Designing a minibinder against Streptomyces SecB

The target is the preprotein translocase subunit SecB from Streptomyces, possibly a single domain of the full protein. The site comprises an exposed β-strand, the helices beside it and the N-terminal segment. The binder, 93 residues long, lays its first strand along the target's strand and its first helix against the target's helices. Nothing here has been measured: the structures and the outcomes are all computational predictions.

Target sequence: MAFLIPRAEEQRQLAAPVNAYAELLDVRIFLLHGEALKVDVTSDLQEIETLQTNMGIGRDGSHITYQFEHVLTAQDVDGTDALKVQVNLGVLFGFPGEDDPNGAVSEESLVAFGYTTAQLAAHPYLRSAVADVTSKLGFPQVTLGLLKS

Starting binder: MDEAERLAFRAAVESFRVARRLGLPDMFRVNMQFSRRDEGIFGVEFPLRFNGDPIRFEIDLNRFSEEEARAAYREFRARLRRAAAELERRRRR

Predicted structure:
Amino acid sequence: MAFLIPRAEEQRQLAAPVNAYAELLDVRIFLLHGEALKVDVTSDLQEIETLQTNMGIGRDGSHITYQFEHVLTAQDVDGTDALKVQVNLGVLFGFPGEDDPNGAVSEESLVAFGYTTAQLAAHPYLRSAVADVTSKLGFPQVTLGLLKS
Amino acid sequence: MDEAERLAFRAAVESFRVARRLGLPDMFRVNMQFSRRDEGIFGVEFPLRFNGDPIRFEIDLNRFSEEEARAAYREFRARLRRAAAELERRRRR
């Protein structure tokens, strides 16, 4: 089952000026936290149905950093919270050969780019981190669904 | 539904613009909560408070009305503008 980005087509159009110049430079994890909320970690978990994401945007000259904070909670079959995961990621973009960030790249475009391209770029790192942390805690494997636009 | 989502994005853009104009840290937050069925909660929180209260806009895509979204947006915008004006006054002194 996949997560969907609402209104992605409209936001992709607004992001076009950023897409025209942006180069992905780095993705890194700043915080990886997994917590077993129960002693019995061998119980099956219900499918994770929600993904809470907070996005922050930093601009430093020709570089743009998107900070994504992701929080997930999984419940057991009885509806009891069993697993909590938080993953904070940084996604760094640059504008190689570009020197007009004020003329071609607006705040609206940067928000739209974060909501679409940057979020999609971050998602595989989130999935991998969730799988790793969940496995280390001893739970049955948890595979986070795709994020689609 | 379309108007509410557009107001949420407008709130995010206004927050970013105000933060940049005032020289604040780029720490505004866009809260996004997705479900398996293309539904969620979308929110924006500006990094300053007004009279101790947060300056935030939030909609629940599962339960919102357009009227509720417009009212939330008007309140958010009013608080954001007042906070910005107060900070600008302090910087002139």
């Amino acid at each position: 089952m996949a997560f969907l980005i609402p209104r992605a087509e409209e936001q992709r159009q607004l992001a076009a000026p950023v897409n025209a110049y942006a180069e992905l430079l780095d993705v890194r994890i700043f915080l990886l936290h997994g917590e077993a909320l129960k002693v019995d970690v061998t119980s099956d978990l219900q499918e994770i149905e929600t993904l809470q994401t907070n996005m922050g945007i930093g601009r430093d000259g020709s570089h743009i950093t998107y900070q994504f904070e992701h929080v997930l909670t999984a419940q057991d079959v009885d509806g009891t919270d069993a697993l909590k995961v938080q993953v904070n990621l940084g996604v760094l973009f640059g504008f190689p050969g570009e020197d007009d960030p004020n003329g071609a790249v607006s705040e609206e475009s940067l928000v739209a780019f974060g909501y679409t391209t940057a979020q999609l770029a971050a998602h595989p790192y989130l999935r991998s981190a969730v799988a790793d942390v969940t496995s280390k805690l001893g739970f049955p494997q948890v595979t986070l669904g795709l994020l689609k636009s | 539904m379309d108007e509410a989502e557009r107001l949420a994005f407008r709130a995010a853009v206004e927050s970013f613009r105000v933060a940049r104009r005032l020289g604040l840290p780029d720490m505004f937050r866009v809260n996004m909560q997705f479900s398996r069925r293309d539904e969620g909660i979308f929110g924006v929180e500006f990094p300053l408070r007004f009279n101790g209260d947060p300056i935030r806009f939030e909609i629940d895509l599962n339960r919102f009305s357009e009227e509720e979204a417009r009212a939330a947006y008007r309140e958010f915008r009013a608080r954001l503008r007042r906070a910005a004006a107060e900070l600008e006054r302090r910087r002139r002194r």

Every change is in the binder, and each mutant is built on the running best and compared with it. Changes come in pairs, so their separate effects can only be inferred.

1. F16A and S35N. F16, in the first helix, lies against target I57, E107, L110 and V111, while S35, in the first strand, grazes target F3 and E49. No real difference is expected, and the starting design stays. A16 reaches only target E107, and N35 remains peripheral. The large ring at position 16 seems dispensable despite the surface it covers.

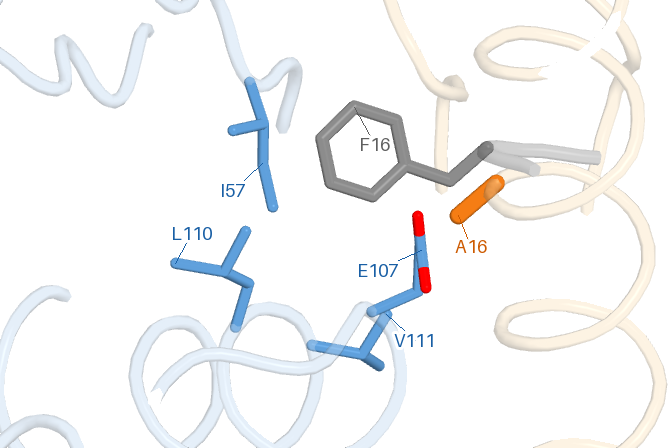
F16A beside target I57, E107, L110 and V111, with the old side chain gray, the new one orange and the target's residues blue. In every panel, a dashed line is a polar contact in that particular model; only those that persist from model to model count as bonds in the text.

2. F16K and R20K. F16 covers that mostly hydrophobic patch, and R20, a turn along the helix, sits near the like charge of target R59. This pair is expected to hurt. Both lysines form salt bridges with target E107, but K16 leaves target L110 and V111, and the binder's strand loses its links to target M55 and E69. A charge may suit this greasy patch less well than a small neutral group.

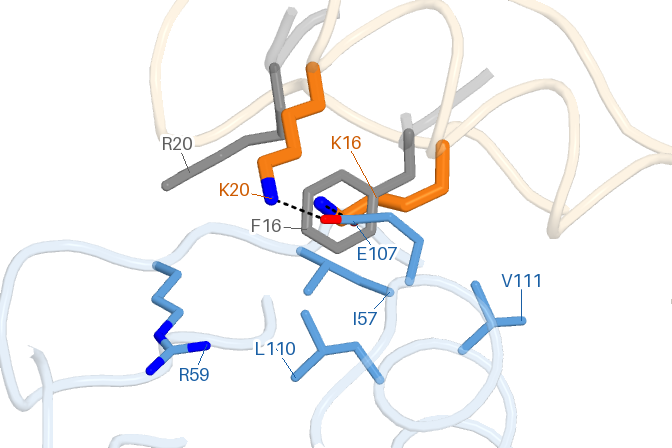
F16K and R20K with target I57, R59, E107, L110 and V111.

3. F16K and R29S. The same ring is replaced, along with a strand arginine that forms a salt bridge with target E69. Again the changes are expected to hurt. The model cannot place the binder reliably, so there are no contacts to read, though a second setback with K16 adds to the suspicion of lysine there.

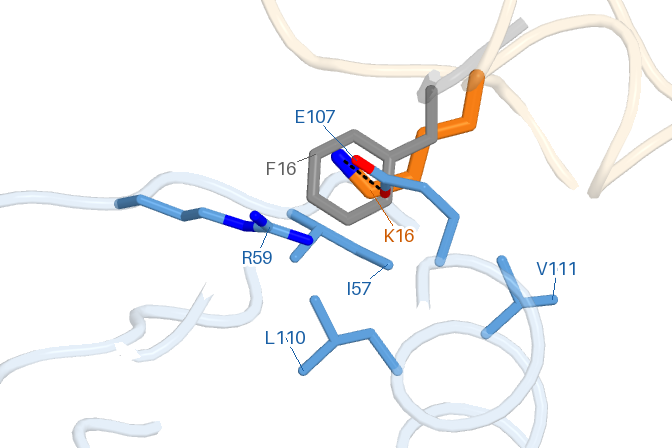
F16K among target I57, R59, E107, L110 and V111.

4. A12G and R20A. In the first helix, A12 just brushes target V111, and R20 lies near target R59. The mutant is expected to hurt binding. Neither new residue keeps a consistent contact. Removing a possible repulsion is evidently not enough, perhaps because glycine destabilizes the helix or because the arginine is useful in some other way.

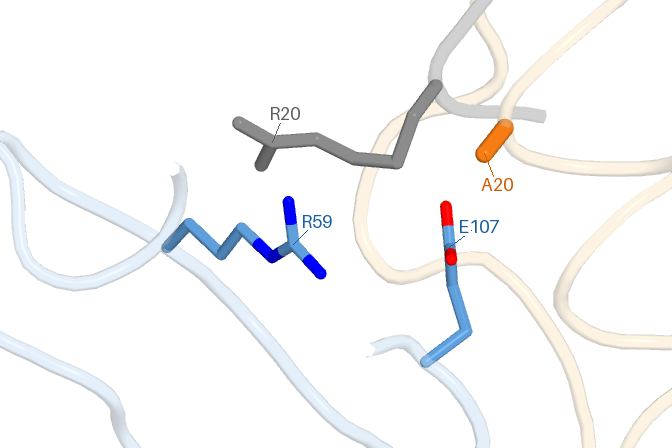
R20A near target R59 and E107.

5. V13I and F42L. V13 rests against target E108 and V111, and F42, in the second strand, skims target Y115. Conservative as they are, the changes are expected to hurt. I13 keeps target E108 but loses V111, and L42 only grazes target P6. The longer branch may fit poorly between the helices, or the ring at 42 may be missed.

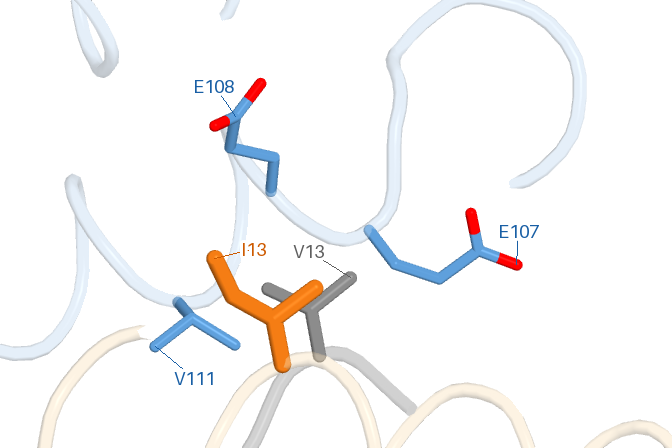
V13I facing target E107, E108 and V111.

6. Q33T and D38W. Q33 lies across target Q52, whereas D38, in the second strand, has no lasting contact. The expected effect is negligible, and the mutant is not kept. T33 retains target Q52 and adds a hydrogen bond to N54, while W38 hardly reaches the target. The backbone hydrogen bonds to target T53 and M55 disappear, which may offset any gain.

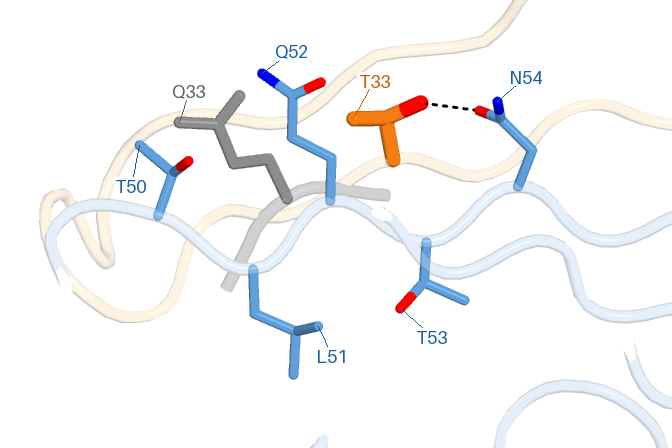
Q33T alongside the target strand from T50 to N54.

7. F9L and N31E. F9, in the first helix, sits against target Q11 and V111, and N31 leans on target N54 in the paired strands. These changes are expected to hurt badly. No dependable binding position emerges. The smaller side chain at 9, the new charge at 31 or both could be responsible.

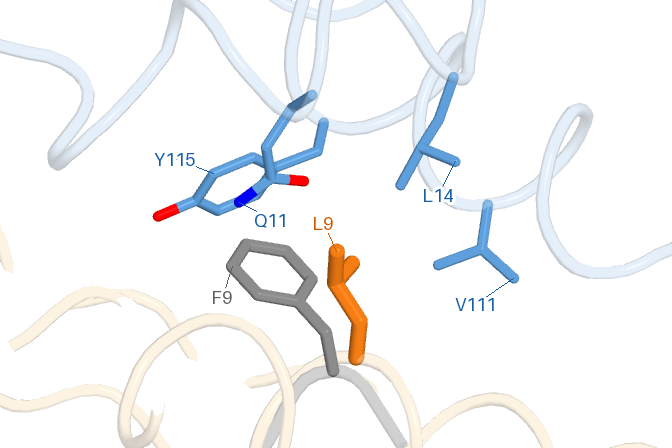
F9L with target Q11, L14, V111 and Y115.

8. R6L and F34N. R6 forms a salt bridge with target E10 but is close to target R7. F34 nestles against target F3, L4 and Q119, with a backbone hydrogen bond to L51. Together they are expected to leave binding much as it was, so the starting design remains. L6 lies against target R7, and N34 keeps only faint contacts. Relief of the repulsion at 6 might compensate for the lost ring.

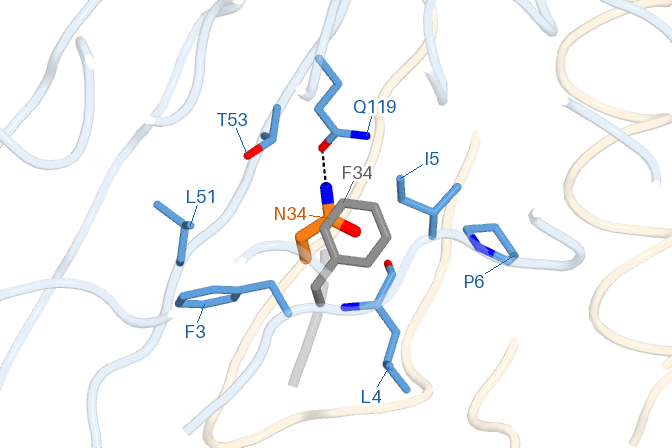
F34N near target F3, L4, P6, L51 and Q119.

9. E5A and M27F. E5 touches target P6 and forms a salt bridge with R7, while M27, in the loop before the first strand, has no stable partner. This pair is expected to help, and it becomes the running best. A5 still touches target R7, and F27 spreads over target G56, I57, G58 and Q67. Glycines leave a strand's surface open to a flat ring, a plausible source of the gain, which comes despite the loss of salt bridges from binder E5 and R6.

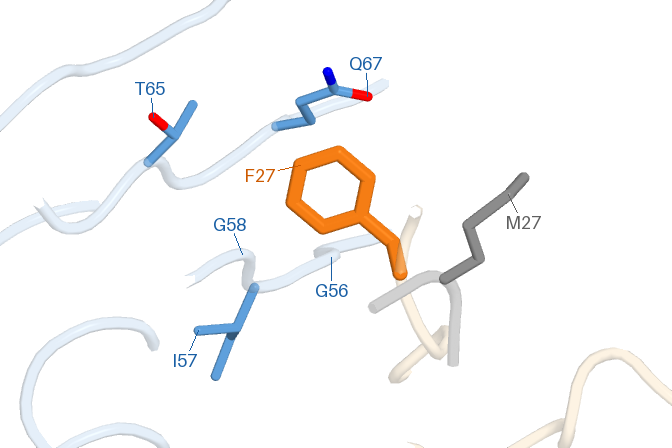
M27F over target G56, I57, G58, T65 and Q67.

10. F28W and G40F. The loop residue F28 touches target I57, and G40, in the second strand, is only just within reach of target P6. The added bulk is expected to help, and both changes are carried forward. W28 spans target I57 and V111, linking strand to helix, while F40 settles against target P6 and Y115. Binder F34 also gains target L147, and binder N31 forms a hydrogen bond with target N54. Either ring, or both, probably fills space that was empty.

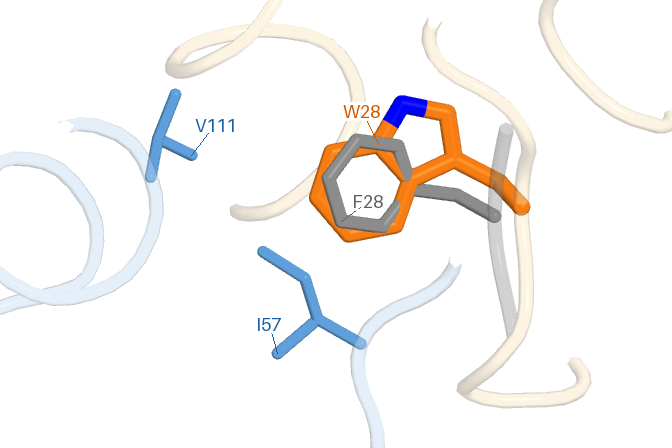
F28W with target I57 and V111.

11. F9L and F40L. In the running best, F9 contacts target R7, Q11 and Y115, and F40 contacts target P6 and Y115. Swapping both for leucine is expected to hurt severely. L9 loses target R7, and L40 gives up both partners for target L4. Leucine is similarly hydrophobic, so the loss probably reflects the size and flat shape of the rings.

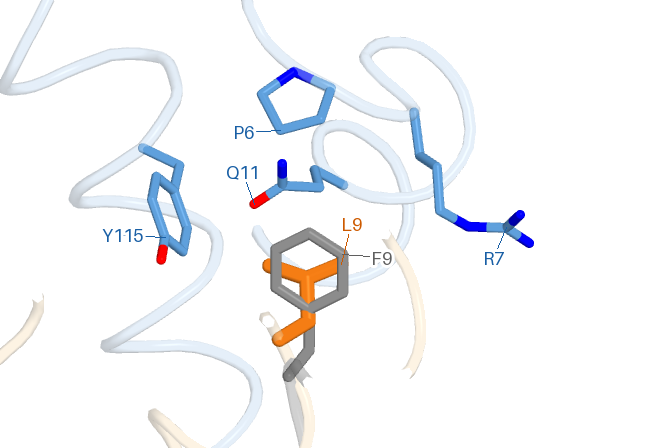
F9L beside target P6, R7, Q11 and Y115.

12. F9D and F34D. F9 has those same partners, and F34 lies among target F3, L4, L51 and L147, with its backbone bonded to L51. Here too the changes are expected to hurt greatly. D9 makes a salt bridge with target R7 and a hydrogen bond to Q11, but D34 scarcely meets the target. The polar gains apparently cannot repay the lost hydrophobic burial. Since F34N was tolerated in mutant 8, the likelier causes are the change at 9 or the charge at 34.

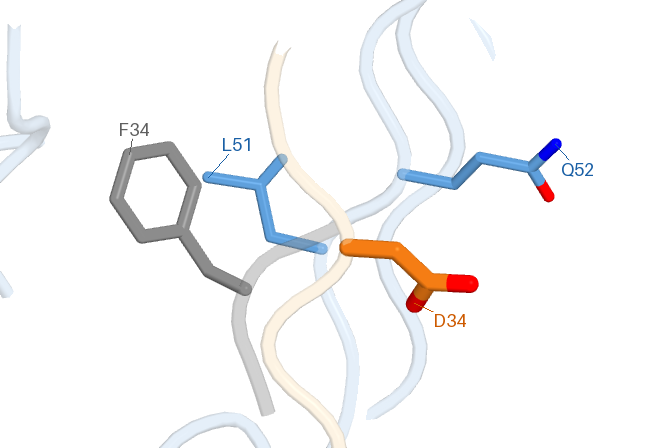
F34D near target L51 and Q52, with the old binder laid onto the new pose.

13. F27Y and M32S. F27 covers target G56 to G58 and Q67. M32 makes a backbone hydrogen bond with target T53, and lies against T53, M55, Y115 and Q119. The combination is expected to hurt. Y27 merely brushes target I57, and S32 loses both the hydrogen bond and the close packing. Serine is probably too short to bridge the target's strand and helix, although the tyrosine's withdrawal may also count.

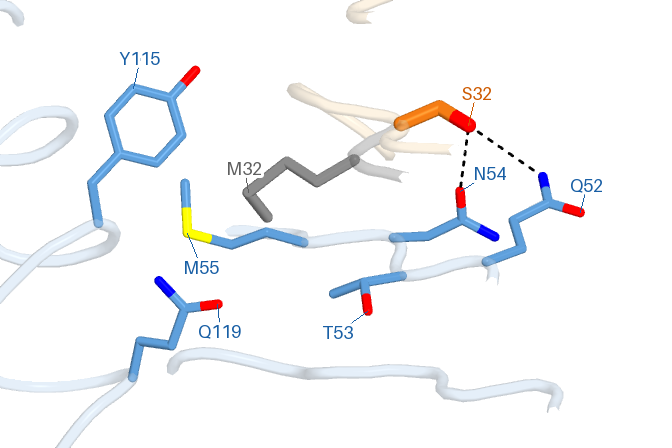
M32S with target Q52 to M55, Y115 and Q119.

14. M32V and Q33L. M32 bridges the target's strand and helix, and its neighbor Q33 lies on target Q52. These are expected to hurt a great deal. V32 preserves the backbone bond to target T53 but none of the side-chain packing, and L33 moves to target T50. Valine is hydrophobic and suits a strand, so this again suggests that reach matters at 32. The contacts do not explain why the loss exceeds that with serine.

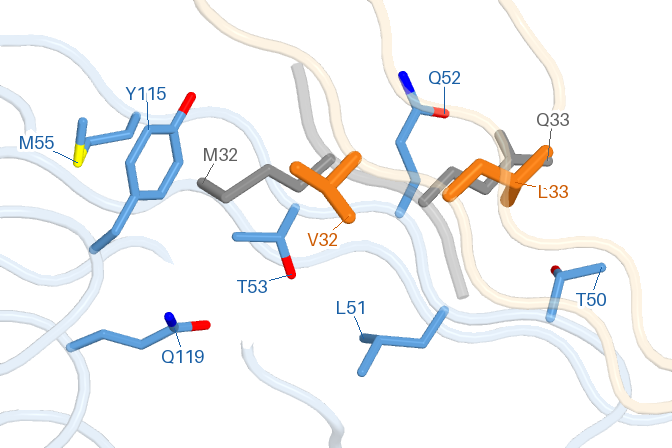
M32V and Q33L with target T50 to T53, M55, Y115 and Q119.

15. R36K and F64D. R36, just past the first strand, lies against target E47 and E49, holding E49 by both a salt bridge and a backbone hydrogen bond. F64, in a later loop, grazes target R7. Binding is expected to be hurt badly. Neither new residue holds a contact, and the binder shifts. Lysine keeps the charge but lacks arginine's broad hydrogen-bonding head, which may be needed to pin this end; losing F64 could also disturb the binder's fold.

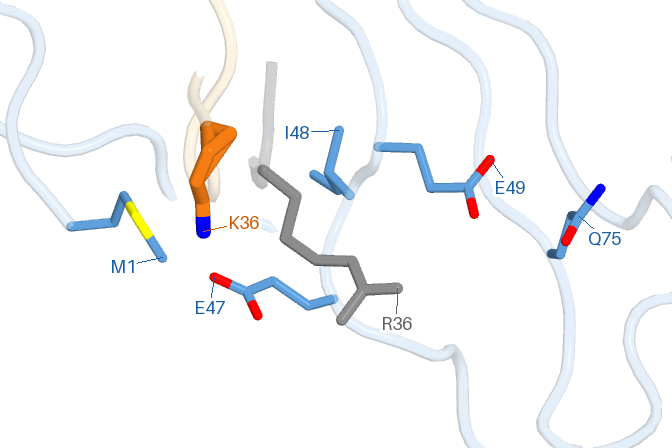
R36K near target M1, E47, I48, E49 and Q75.

16. F9L and F42W. F9 contacts target R7, Q11 and Y115, and F42 now also lies against Y115. The pair is expected to hurt substantially. W42 adds target P6 and a hydrogen bond to Y115, yet L9 again loses target R7. Every mutant lacking F9 has fared very poorly, whatever the accompanying change, which strongly implicates that ring even though it is never replaced alone.

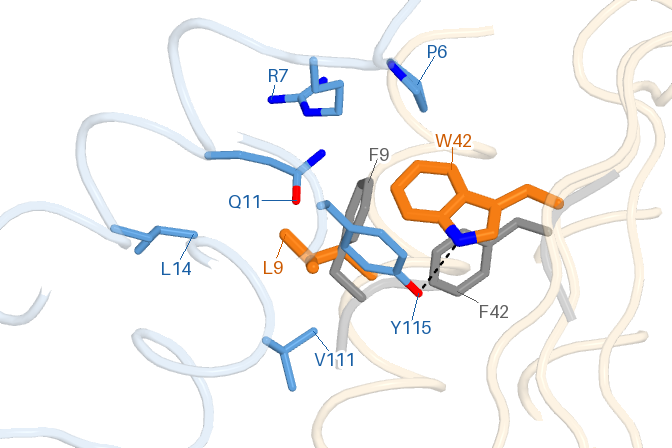
F9L and F42W with target P6, R7, Q11, L14, V111 and Y115.

17. R6E and F64L. In the current model R6 again forms a salt bridge with target E10, and F64 lightly touches target R7. The changes are expected to hurt. E6 pairs with target R7, but binder D2 loses its own bridge to that residue, and L64 makes no regular contact. The charge reversal seems only to exchange partners, and the loss of F64 may contribute.

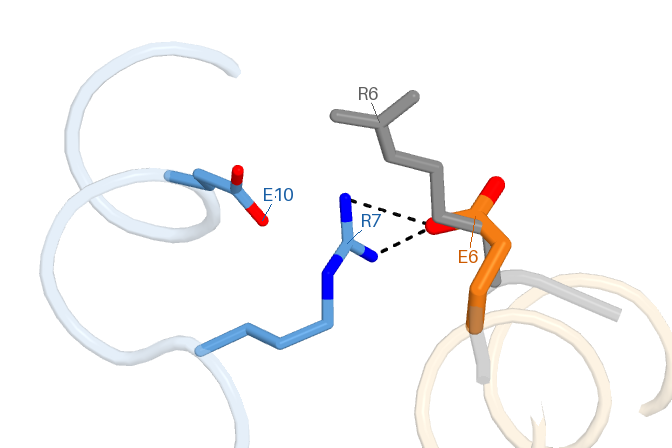
R6E with target R7 and E10.

18. F16L and N31S. F16 lies against target I57, E107 and L110, and N31 makes a hydrogen bond with target N54. This mutant is expected to help and becomes the running best. L16 contacts target I57, E107 and V111, while S31 only skims the target strand. Binder W28 extends onto target M55 and G56 as binder F27 withdraws from target G56 and Q67. Leucine may leave the tryptophan more room while keeping the patch hydrophobic, though a contribution from S31 cannot be excluded.

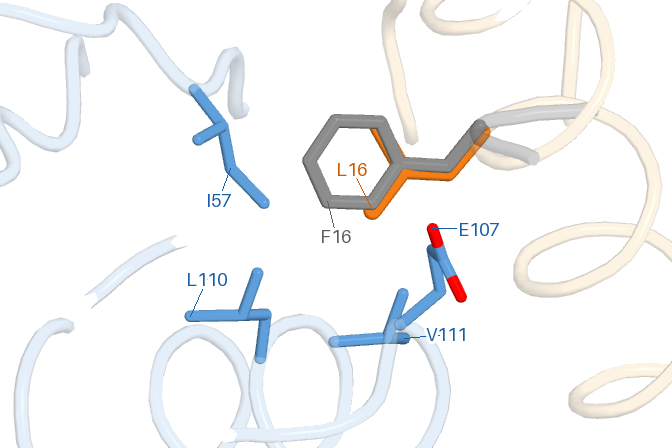
F16L with target I57, E107, L110 and V111.

The last mutant is the best overall, carrying E5A, F16L, M27F, F28W, N31S and G40F. It is predicted to bind far better than the starting design, and its interface is modelled with confidence.

Final binder: MDEAARLAFRAAVESLRVARRLGLPDFWRVSMQFSRRDEFIFGVEFPLRFNGDPIRFEIDLNRFSEEEARAAYREFRARLRRAAAELERRRRR

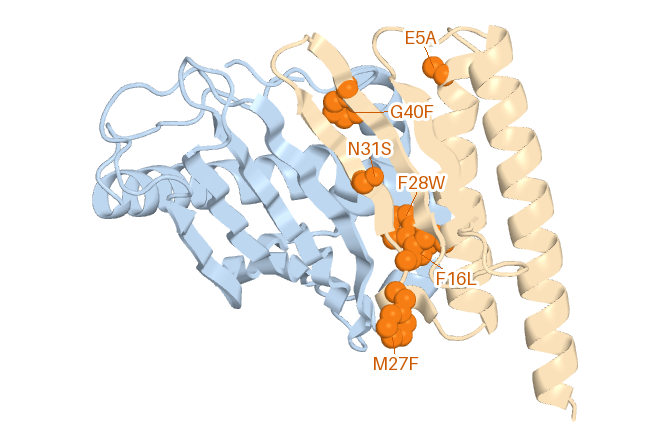
The final complex, with the target pale blue, the binder pale orange and the side chains that differ from the start as orange spheres.

The predictions favor a binder that pairs its backbone with the target strand, through V30, M32, F34 and R36 opposite target M55, T53, L51 and E49, and fills the adjoining surface with hydrophobic side chains. They favor phenylalanine at 9 and 40 around target P6, R7 and Y115, a long methionine at 32, tryptophan at 28 across target I57 and V111, and the more modest valine at 13 and leucine at 16. The rings at 27 and 34 are less clearly required. At the edges, the model pairs binder R36 with target E49, R29 with E69, R17 and R20 with E107, D2 with R7, and R6 with E10. The predictions argue against shrinking the side chains at 9 or 32, placing charges at 9, 16 or 34, and trading hydrophobic packing for a new salt bridge, and they suggest caution in replacing R36 even with lysine.